The target was the tail assembly chaperone from Streptomyces.

Target sequence: MASYSLDDIRAAAERKYGSTDIEVGGEAVRLLNPLRLPKARRDALLTLQEQMGKEDSDQAELLSEAIRTVAQSEKAAAKLLDEVDGDLAILAEIFGHYGESTQAGEASASQG

Starting minibinder sequence: SSELVRLMREYWRVRAEQGASSPAARRLLERAVDVFIRRVAAAGRVPPPSSRRSRRFLERVFAADLALFGIIEALQELLQ

Modelled complex:
Amino acid sequence: MASYSLDDIRAAAERKYGSTDIEVGGEAVRLLNPLRLPKARRDALLTLQEQMGKEDSDQAELLSEAIRTVAQSEKAAAKLLDEVDGDLAILAEIFGHYGESTQAGEASASQG
Amino acid sequence: SSELVRLMREYWRVRAEQGASSPAARRLLERAVDVFIRRVAAAGRVPPPSSRRSRRFLERVFAADLALFGIIEALQELLQ
């Protein structure tokens, strides 16, 4: 019989599906791994994929909406996006880090 | 649907099968980057790249889009 504490299970989930934290004004704004999002927000992510196919898509708005979808709360997203103020270079860097952290499972398929 | 979406989808499929460093995955990535740059330049939202530095900027923007696309594709596969 195998028995695991909830803390051990929680630690394993954090290692595998951890958030990406961005400090804004001394507070962390967390961008959640997609597998830890509630269903409604996961569904919203799927909707963003349709916008990625449009020829006239606005890249800054696309990445801003992705942040609104994956941030820990609407308030946290608004705080981060207000600081970013539509700067595409900053948005791209944020998503570079977010993409790397959420793709860790692909690069390390053996992690439990 | 759009050429860019098709290239991104194929990139992730080939990358999963052959690895990110495979020649096929690298060729798909290069093609997708070129399509993206032409699209954003045509839309007028960013200037066309006139230097290696400005091209690298657009490559980083596309890398963000490609990562988001891959995350969404992986999520769809798990939820299907």

All structures and binding outcomes described here were predicted from models of the target–binder complex, not measured.

## Design 1: A74N and Q76R

Two swaps in the binder's third helix, A74N and Q76R, gave a predicted gain. R76 still lay against target L46, as the glutamine had, and added a hydrogen bond to target Q49. Position 74 made no steady contact before or after, so the longer arginine was the likelier contributor, although neither swap was tested alone. This became the working design.

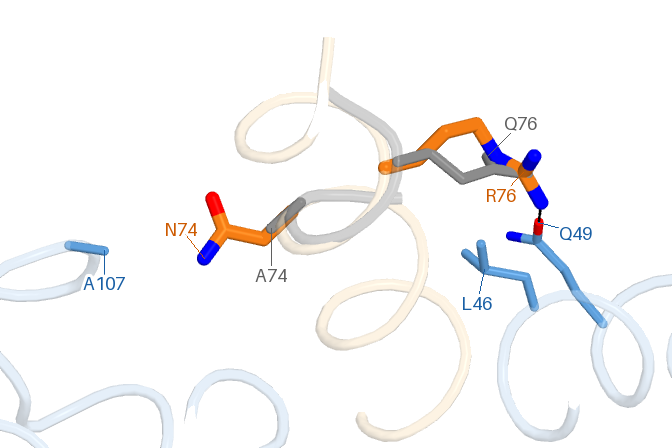
Q76R and A74N beside target L46, Q49 and A107, with old side chains in gray, new ones in orange and target residues in blue. The close-ups each come from a single predicted structure, whose polar contacts are dashed; the description keeps to bonds found in a majority of the models.

## Design 2: R15D and F57W

Computed binding went down with R15D in helix 1 and F57W in helix 3. Binder F57 had rested on target L88 and A89, which the larger tryptophan only grazed, suggesting a poorer fit. D15 also lost the arginine's faint contact with target Q103. Neither swap was kept.

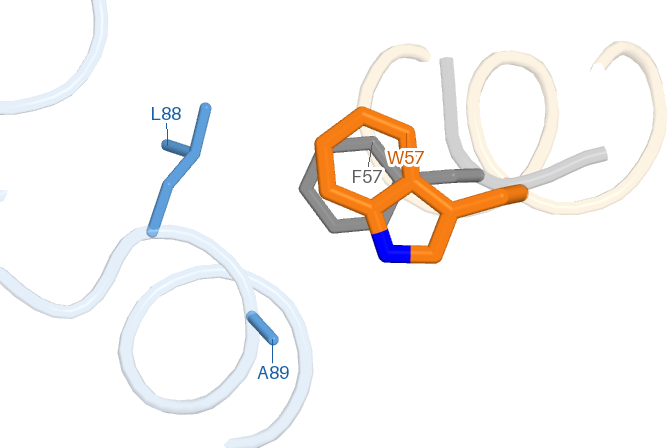
F57W with target L88 and A89.

## Design 3: R39N, R45Q and F57Y

Together, R39N, R45Q and F57Y were predicted to impair binding, and were dropped. In helix 2, the shorter N39 still touched target E55 but lost the hydrogen bond to the G53 backbone. Y57 kept target A89 and let go of L88. Loop residue 45, previously without a steady partner, gained hydrogen bonds to the target backbone at S57 and Q59, apparently without offsetting the losses.

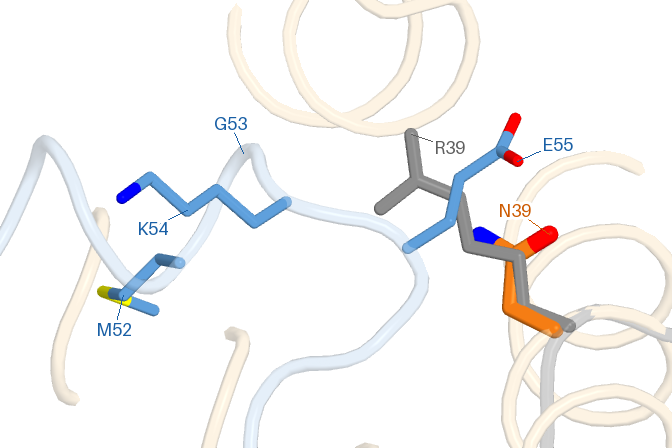
R39N with target M52, G53, K54 and E55.

## Design 4: F36E

The helix 2 swap F36E produced a large predicted loss and was discarded. The phenylalanine had packed against target Q59, whereas the glutamate hydrogen-bonded to it. That bond was probably a poor substitute for a broad ring, especially since a carboxylate is costly to remove from water.

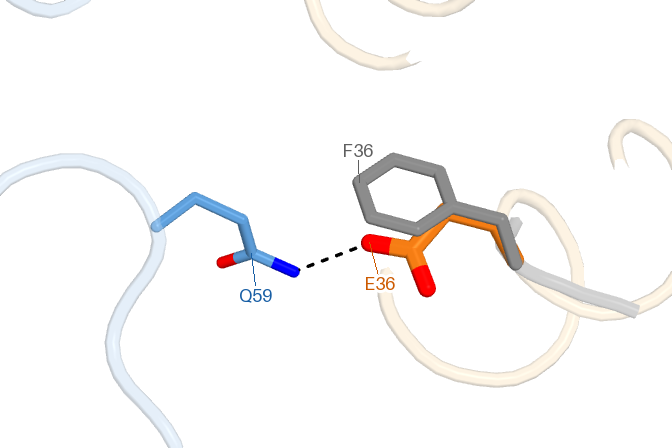
F36E with target Q59.

## Design 5: E73Q

E73Q, in helix 3, was predicted to be neutral. Acid and amide both hydrogen-bonded to target Q49, so the negative charge seemed unnecessary. The working design stayed as it was.

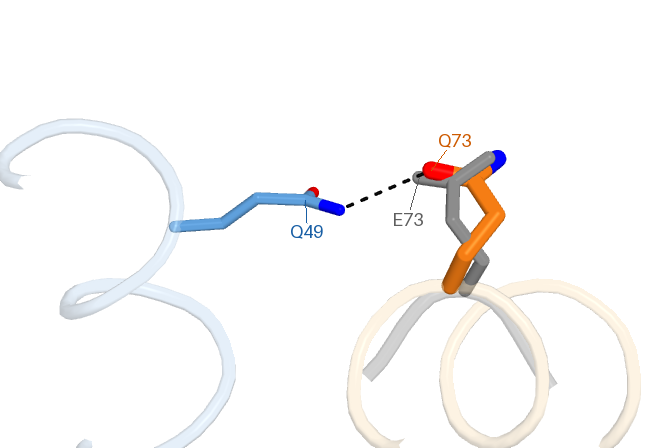
E73Q with target Q49.

## Design 6: S50R

Computed binding hardly moved with S50R. Neither serine nor arginine at this binder loop position made steady contact with the target, leaving the new charge without a partner there. The swap was not retained.

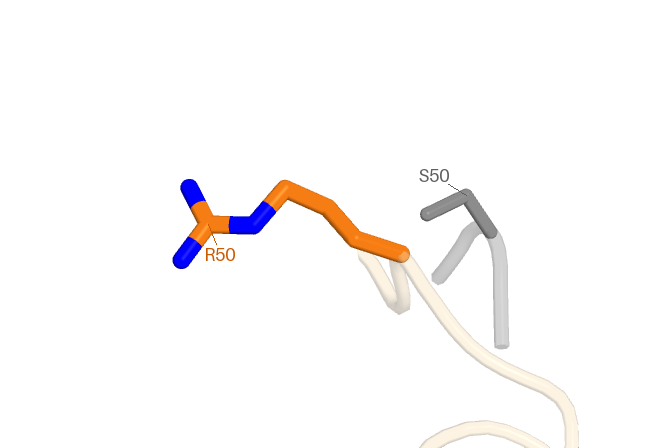
S50R, with no target residue near enough to be drawn.

## Design 7: D65V, F69Y and E73Q

The helix 3 combination D65V, F69Y and E73Q was predicted to be beneficial and became the working design. Binder D65 had only brushed target M52, Q59, L62 and L63; valine settled against L62, as did binder L68. Y69 preserved the ring's contacts with target Q49 and M52, and Q73 kept the hydrogen bond to Q49. Removing a charge from largely nonpolar surroundings was a plausible explanation, but D65V was never isolated.

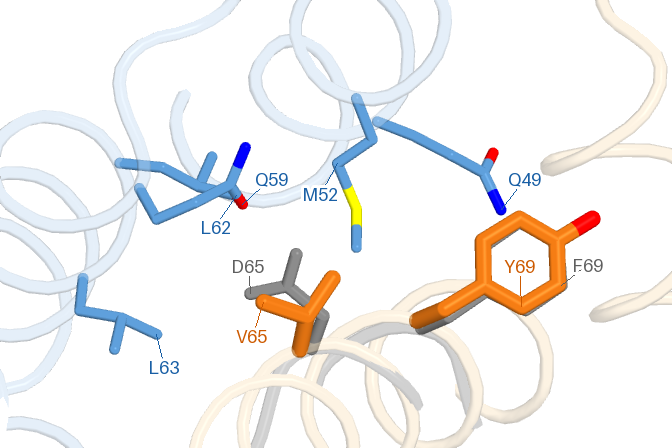
F69Y and D65V with target Q49, M52, Q59, L62 and L63.

## Design 8: R45M and L75A

A predicted loss followed R45M and L75A. In the working design, binder R45 now formed a salt bridge with target D58 and a hydrogen bond to the D56 backbone; methionine touched the same loop but could make neither. In helix 3, L75 had covered target P34, R42 and L46, while alanine reached only L35. Either change could have been responsible, and both were set aside.

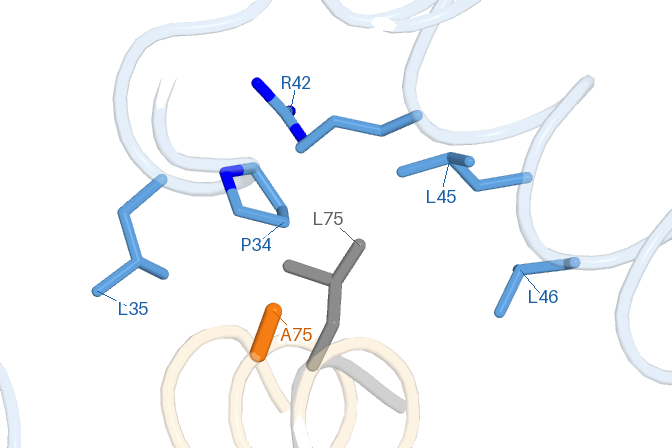
L75A with target P34, L35, R42, L45 and L46.

## Design 9: F36L

F36L was predicted to be strongly deleterious and was not kept. Leucine still packed against target Q59, so the contacts alone did not explain the drop. Taken with F36E, the result suggested that this position needed the size or flat face of the ring, whether for meeting the target or for supporting the binder's fold.

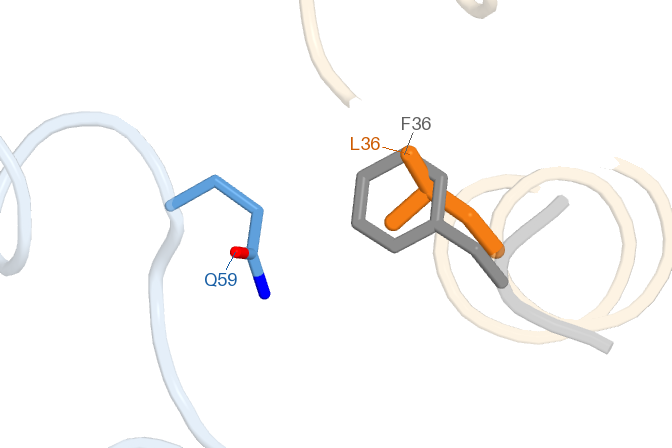
F36L with target Q59.

## Design 10: V61A, A67L and R76F

Computed binding fell sharply with V61A, A67L and R76F, all in helix 3. A61 held on to target L88 but lost Q59. F76 stayed against target L46 without arginine's hydrogen bonds to Q49 and the L46 backbone. L67 made new contacts with target G96 and G99, though its bulk may have crowded the target helix. The causes could not be separated, and the working design stood.

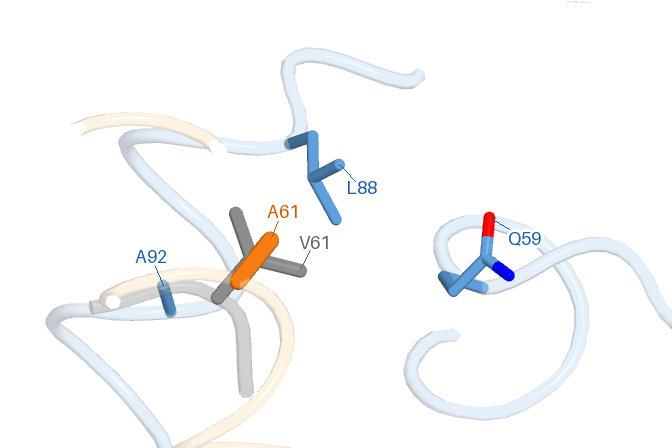
V61A with target Q59, L88 and A92.

## Design 11: S1E, R45Q and F57Y

S1E, R45Q and F57Y were predicted to be harmless as a group, but brought no gain and were not adopted. The binder's first residue had no steady contact in either form. Q45 exchanged the salt bridge for additional hydrogen bonds to the target backbone, while Y57 again lost target L88. Opposing effects may have cancelled.

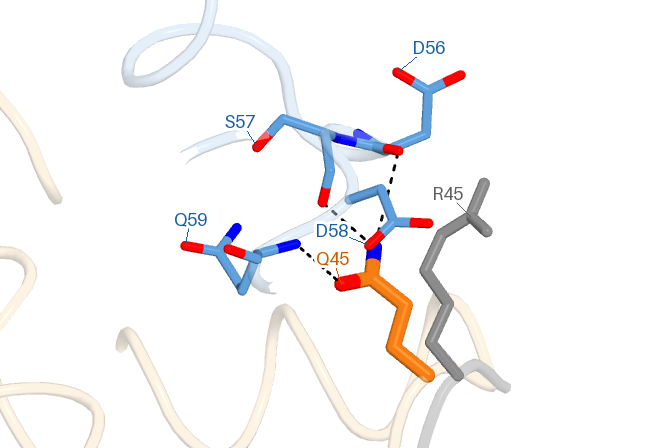
R45Q with target D56, S57, D58 and Q59.

## Design 12: V5D, V61E and L75T

The swaps V5D, V61E and L75T were predicted to be very harmful, and were dropped. The binder could no longer be placed reliably on the target, so its new contacts were unknown. Previously, V5 in helix 1 had skimmed target M52 and G53, V61 had met Q59 and L88, and L75 had met P34, R42 and L46. Charged or polar replacements probably disrupted this packing.

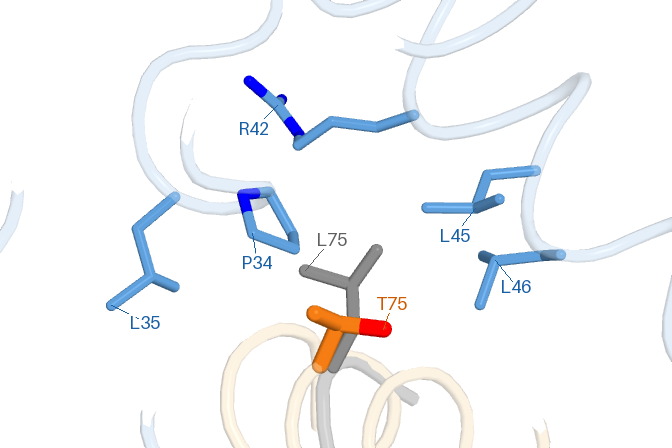
L75T with target P34, L35, R42, L45 and L46, the variant overlaid on the earlier design's pose.

## Design 13: F57Y

On its own, F57Y lowered computed binding and was left out. This time the tyrosine retained target L88 and lost A89, while binder V61 and L68 each gave up a contact. As with tryptophan, the likely lesson was that this small nonpolar patch suited an unadorned phenyl ring best.

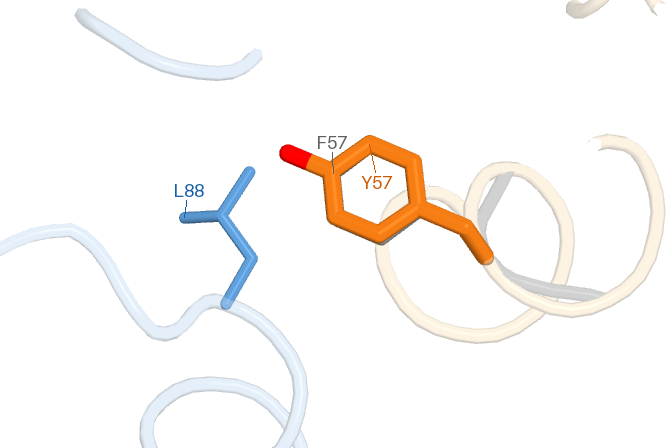
F57Y with target L88, the old binder overlaid on the new pose.

## Design 14: W12A, Y69N and I72M

Combining W12A, Y69N and I72M led to a large predicted loss. In helix 1, alanine gave up the tryptophan's contact with target A104. N69 hydrogen-bonded to target Q49 and still touched M52, but with far less surface than a ring. M72 kept the isoleucine's partners, target L45, L46, L48 and Q49, and added M52. Losing the aromatic side chains was a plausible, unproven cause. None of the swaps went forward.

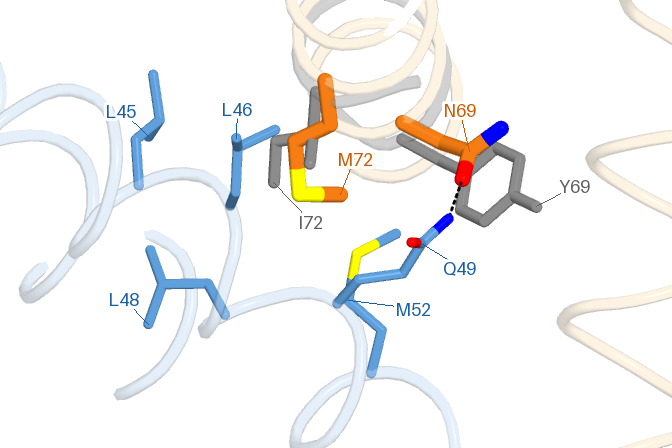
I72M and Y69N with target L45, L46, L48, Q49 and M52.

## Design 15: V65T and I71T

V65T and I71T left computed binding essentially unchanged, and the working design was retained. T65 traded packing on target L62 for a hydrogen bond to Q59. T71 kept target P34 and T102 but lost Y98. Threonine, branched like the residues it replaced and uncharged, appeared tolerable at these helix 3 positions.

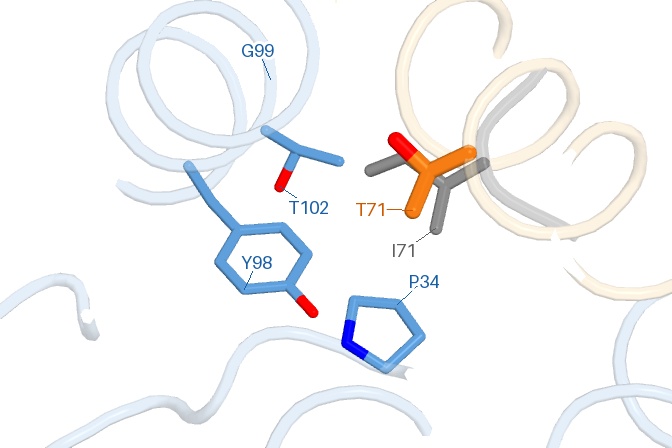
I71T with target P34, Y98, G99 and T102.

## Design 16: A20D, F57Y and I72L

A20D, F57Y and I72L were predicted to impair binding severely and were discarded. Binder loop position 20 made no steady contact either way, and Y57 here kept both target L88 and A89. L72 lost target L46 while retaining L45, L48 and Q49. Because the drop exceeded that of F57Y alone, isoleucine's shape may have mattered, although A20D could not be excluded.

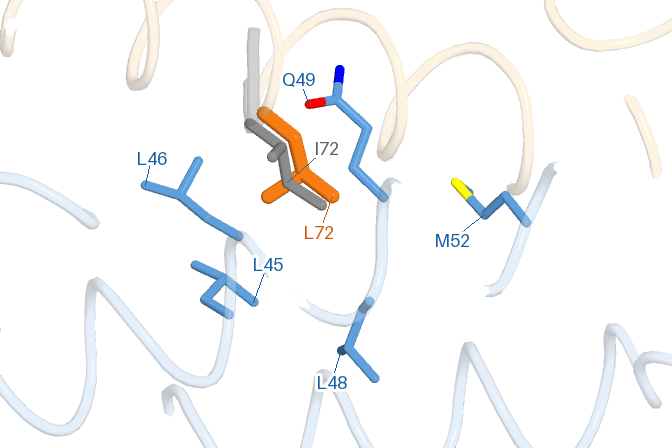
I72L with target L45, L46, L48, Q49 and M52.

## Design 17: R45Q

R45Q alone was predicted to be helpful and entered the working design. Arginine had formed a salt bridge with target D58 and a hydrogen bond to the D56 backbone. Glutamine still lay against D58 but bonded to the backbone of S57 and Q59. A compact amide, able to donate and accept hydrogen bonds, probably matched this loop better than a long, flexible cation. Its benefit may have been masked in designs 3 and 11, which both carried F57Y.

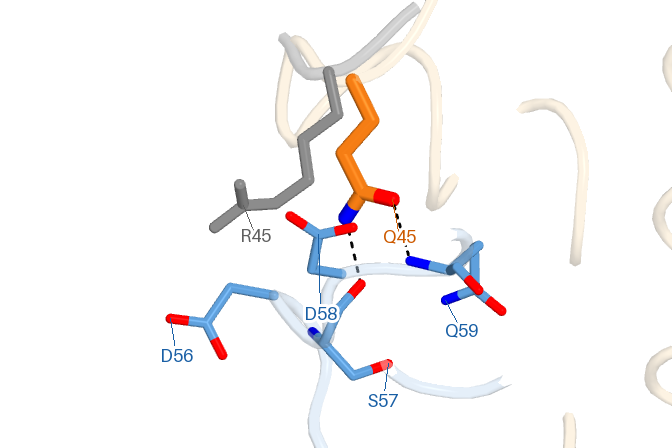
R45Q with target D56, S57, D58 and Q59.

## Design 18: V5A and A64G

With V5A and A64G, computed binding went down, and neither was kept. Binder position 5 touched the target only faintly in both forms. A64, in helix 3, had nestled against target L63 and A92, whereas glycine merely skimmed A92, F95 and G96. Removing the methyl group probably left a gap and may also have loosened the helix.

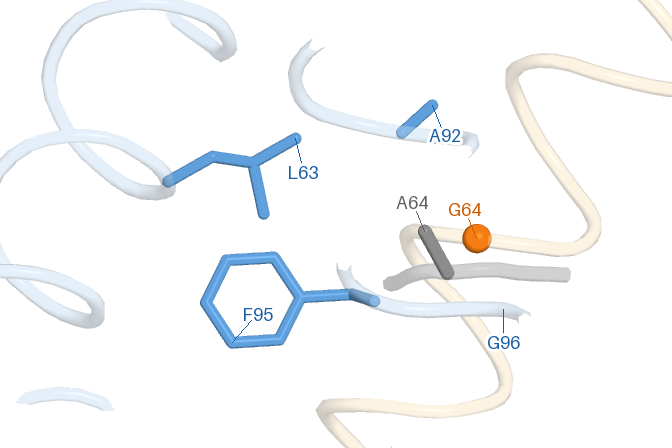
A64G with target L63, A92, F95 and G96.

## What the predictions favored

Design 17 was the best overall, carrying R45Q, D65V, F69Y, E73Q, A74N and Q76R. It showed a large predicted gain over the starting binder, with a confidently modeled interface.

Final sequence: SSELVRLMREYWRVRAEQGASSPAARRLLERAVDVFIRRVAAAGQVPPPSSRRSRRFLERVFAAVLALYGIIQNLRELLQ

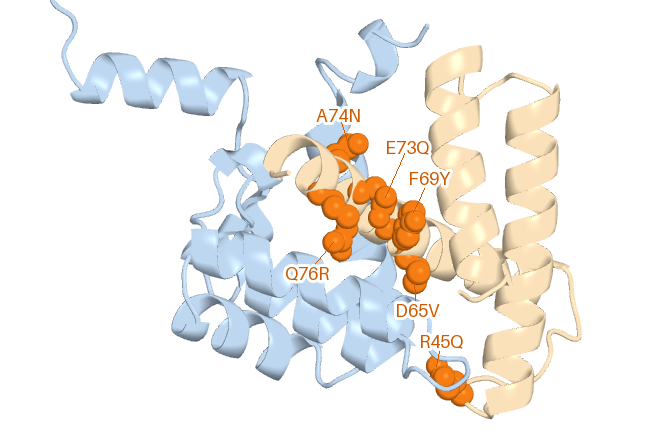
The final complex, with the target in pale blue, the binder in pale orange and side chains that differ from the start as orange spheres.

The predictions favored a largely nonpolar face on the binder's third helix. F57 and V61 met target L88, A64 fitted against L63 and A92, and L68 covered M52, L62, A66 and F95. Farther along, I72 and L75 packed around target L45, with L78 on L35 and L79 on R42. The clearest single-position preferences were for phenylalanine at binder positions 36 and 57.

Polar side chains fared well where they had hydrogen-bond partners: binder Q45 with the backbone of target S57 and Q59, and Q73 and R76 with target Q49. Binder R39 bonded to the target backbone, and R60 paired with target E93. Position 73 accepted acid or amide, while 65 and 71 tolerated threonine together.

The predictions argued against glutamate or leucine at binder position 36 and tyrosine at 57. On the weaker evidence of combined swaps, they also discouraged tryptophan at 57, removing the rings at 12 and 69, replacing I72, shrinking V61, A64 or L75, and introducing charge into the nonpolar face.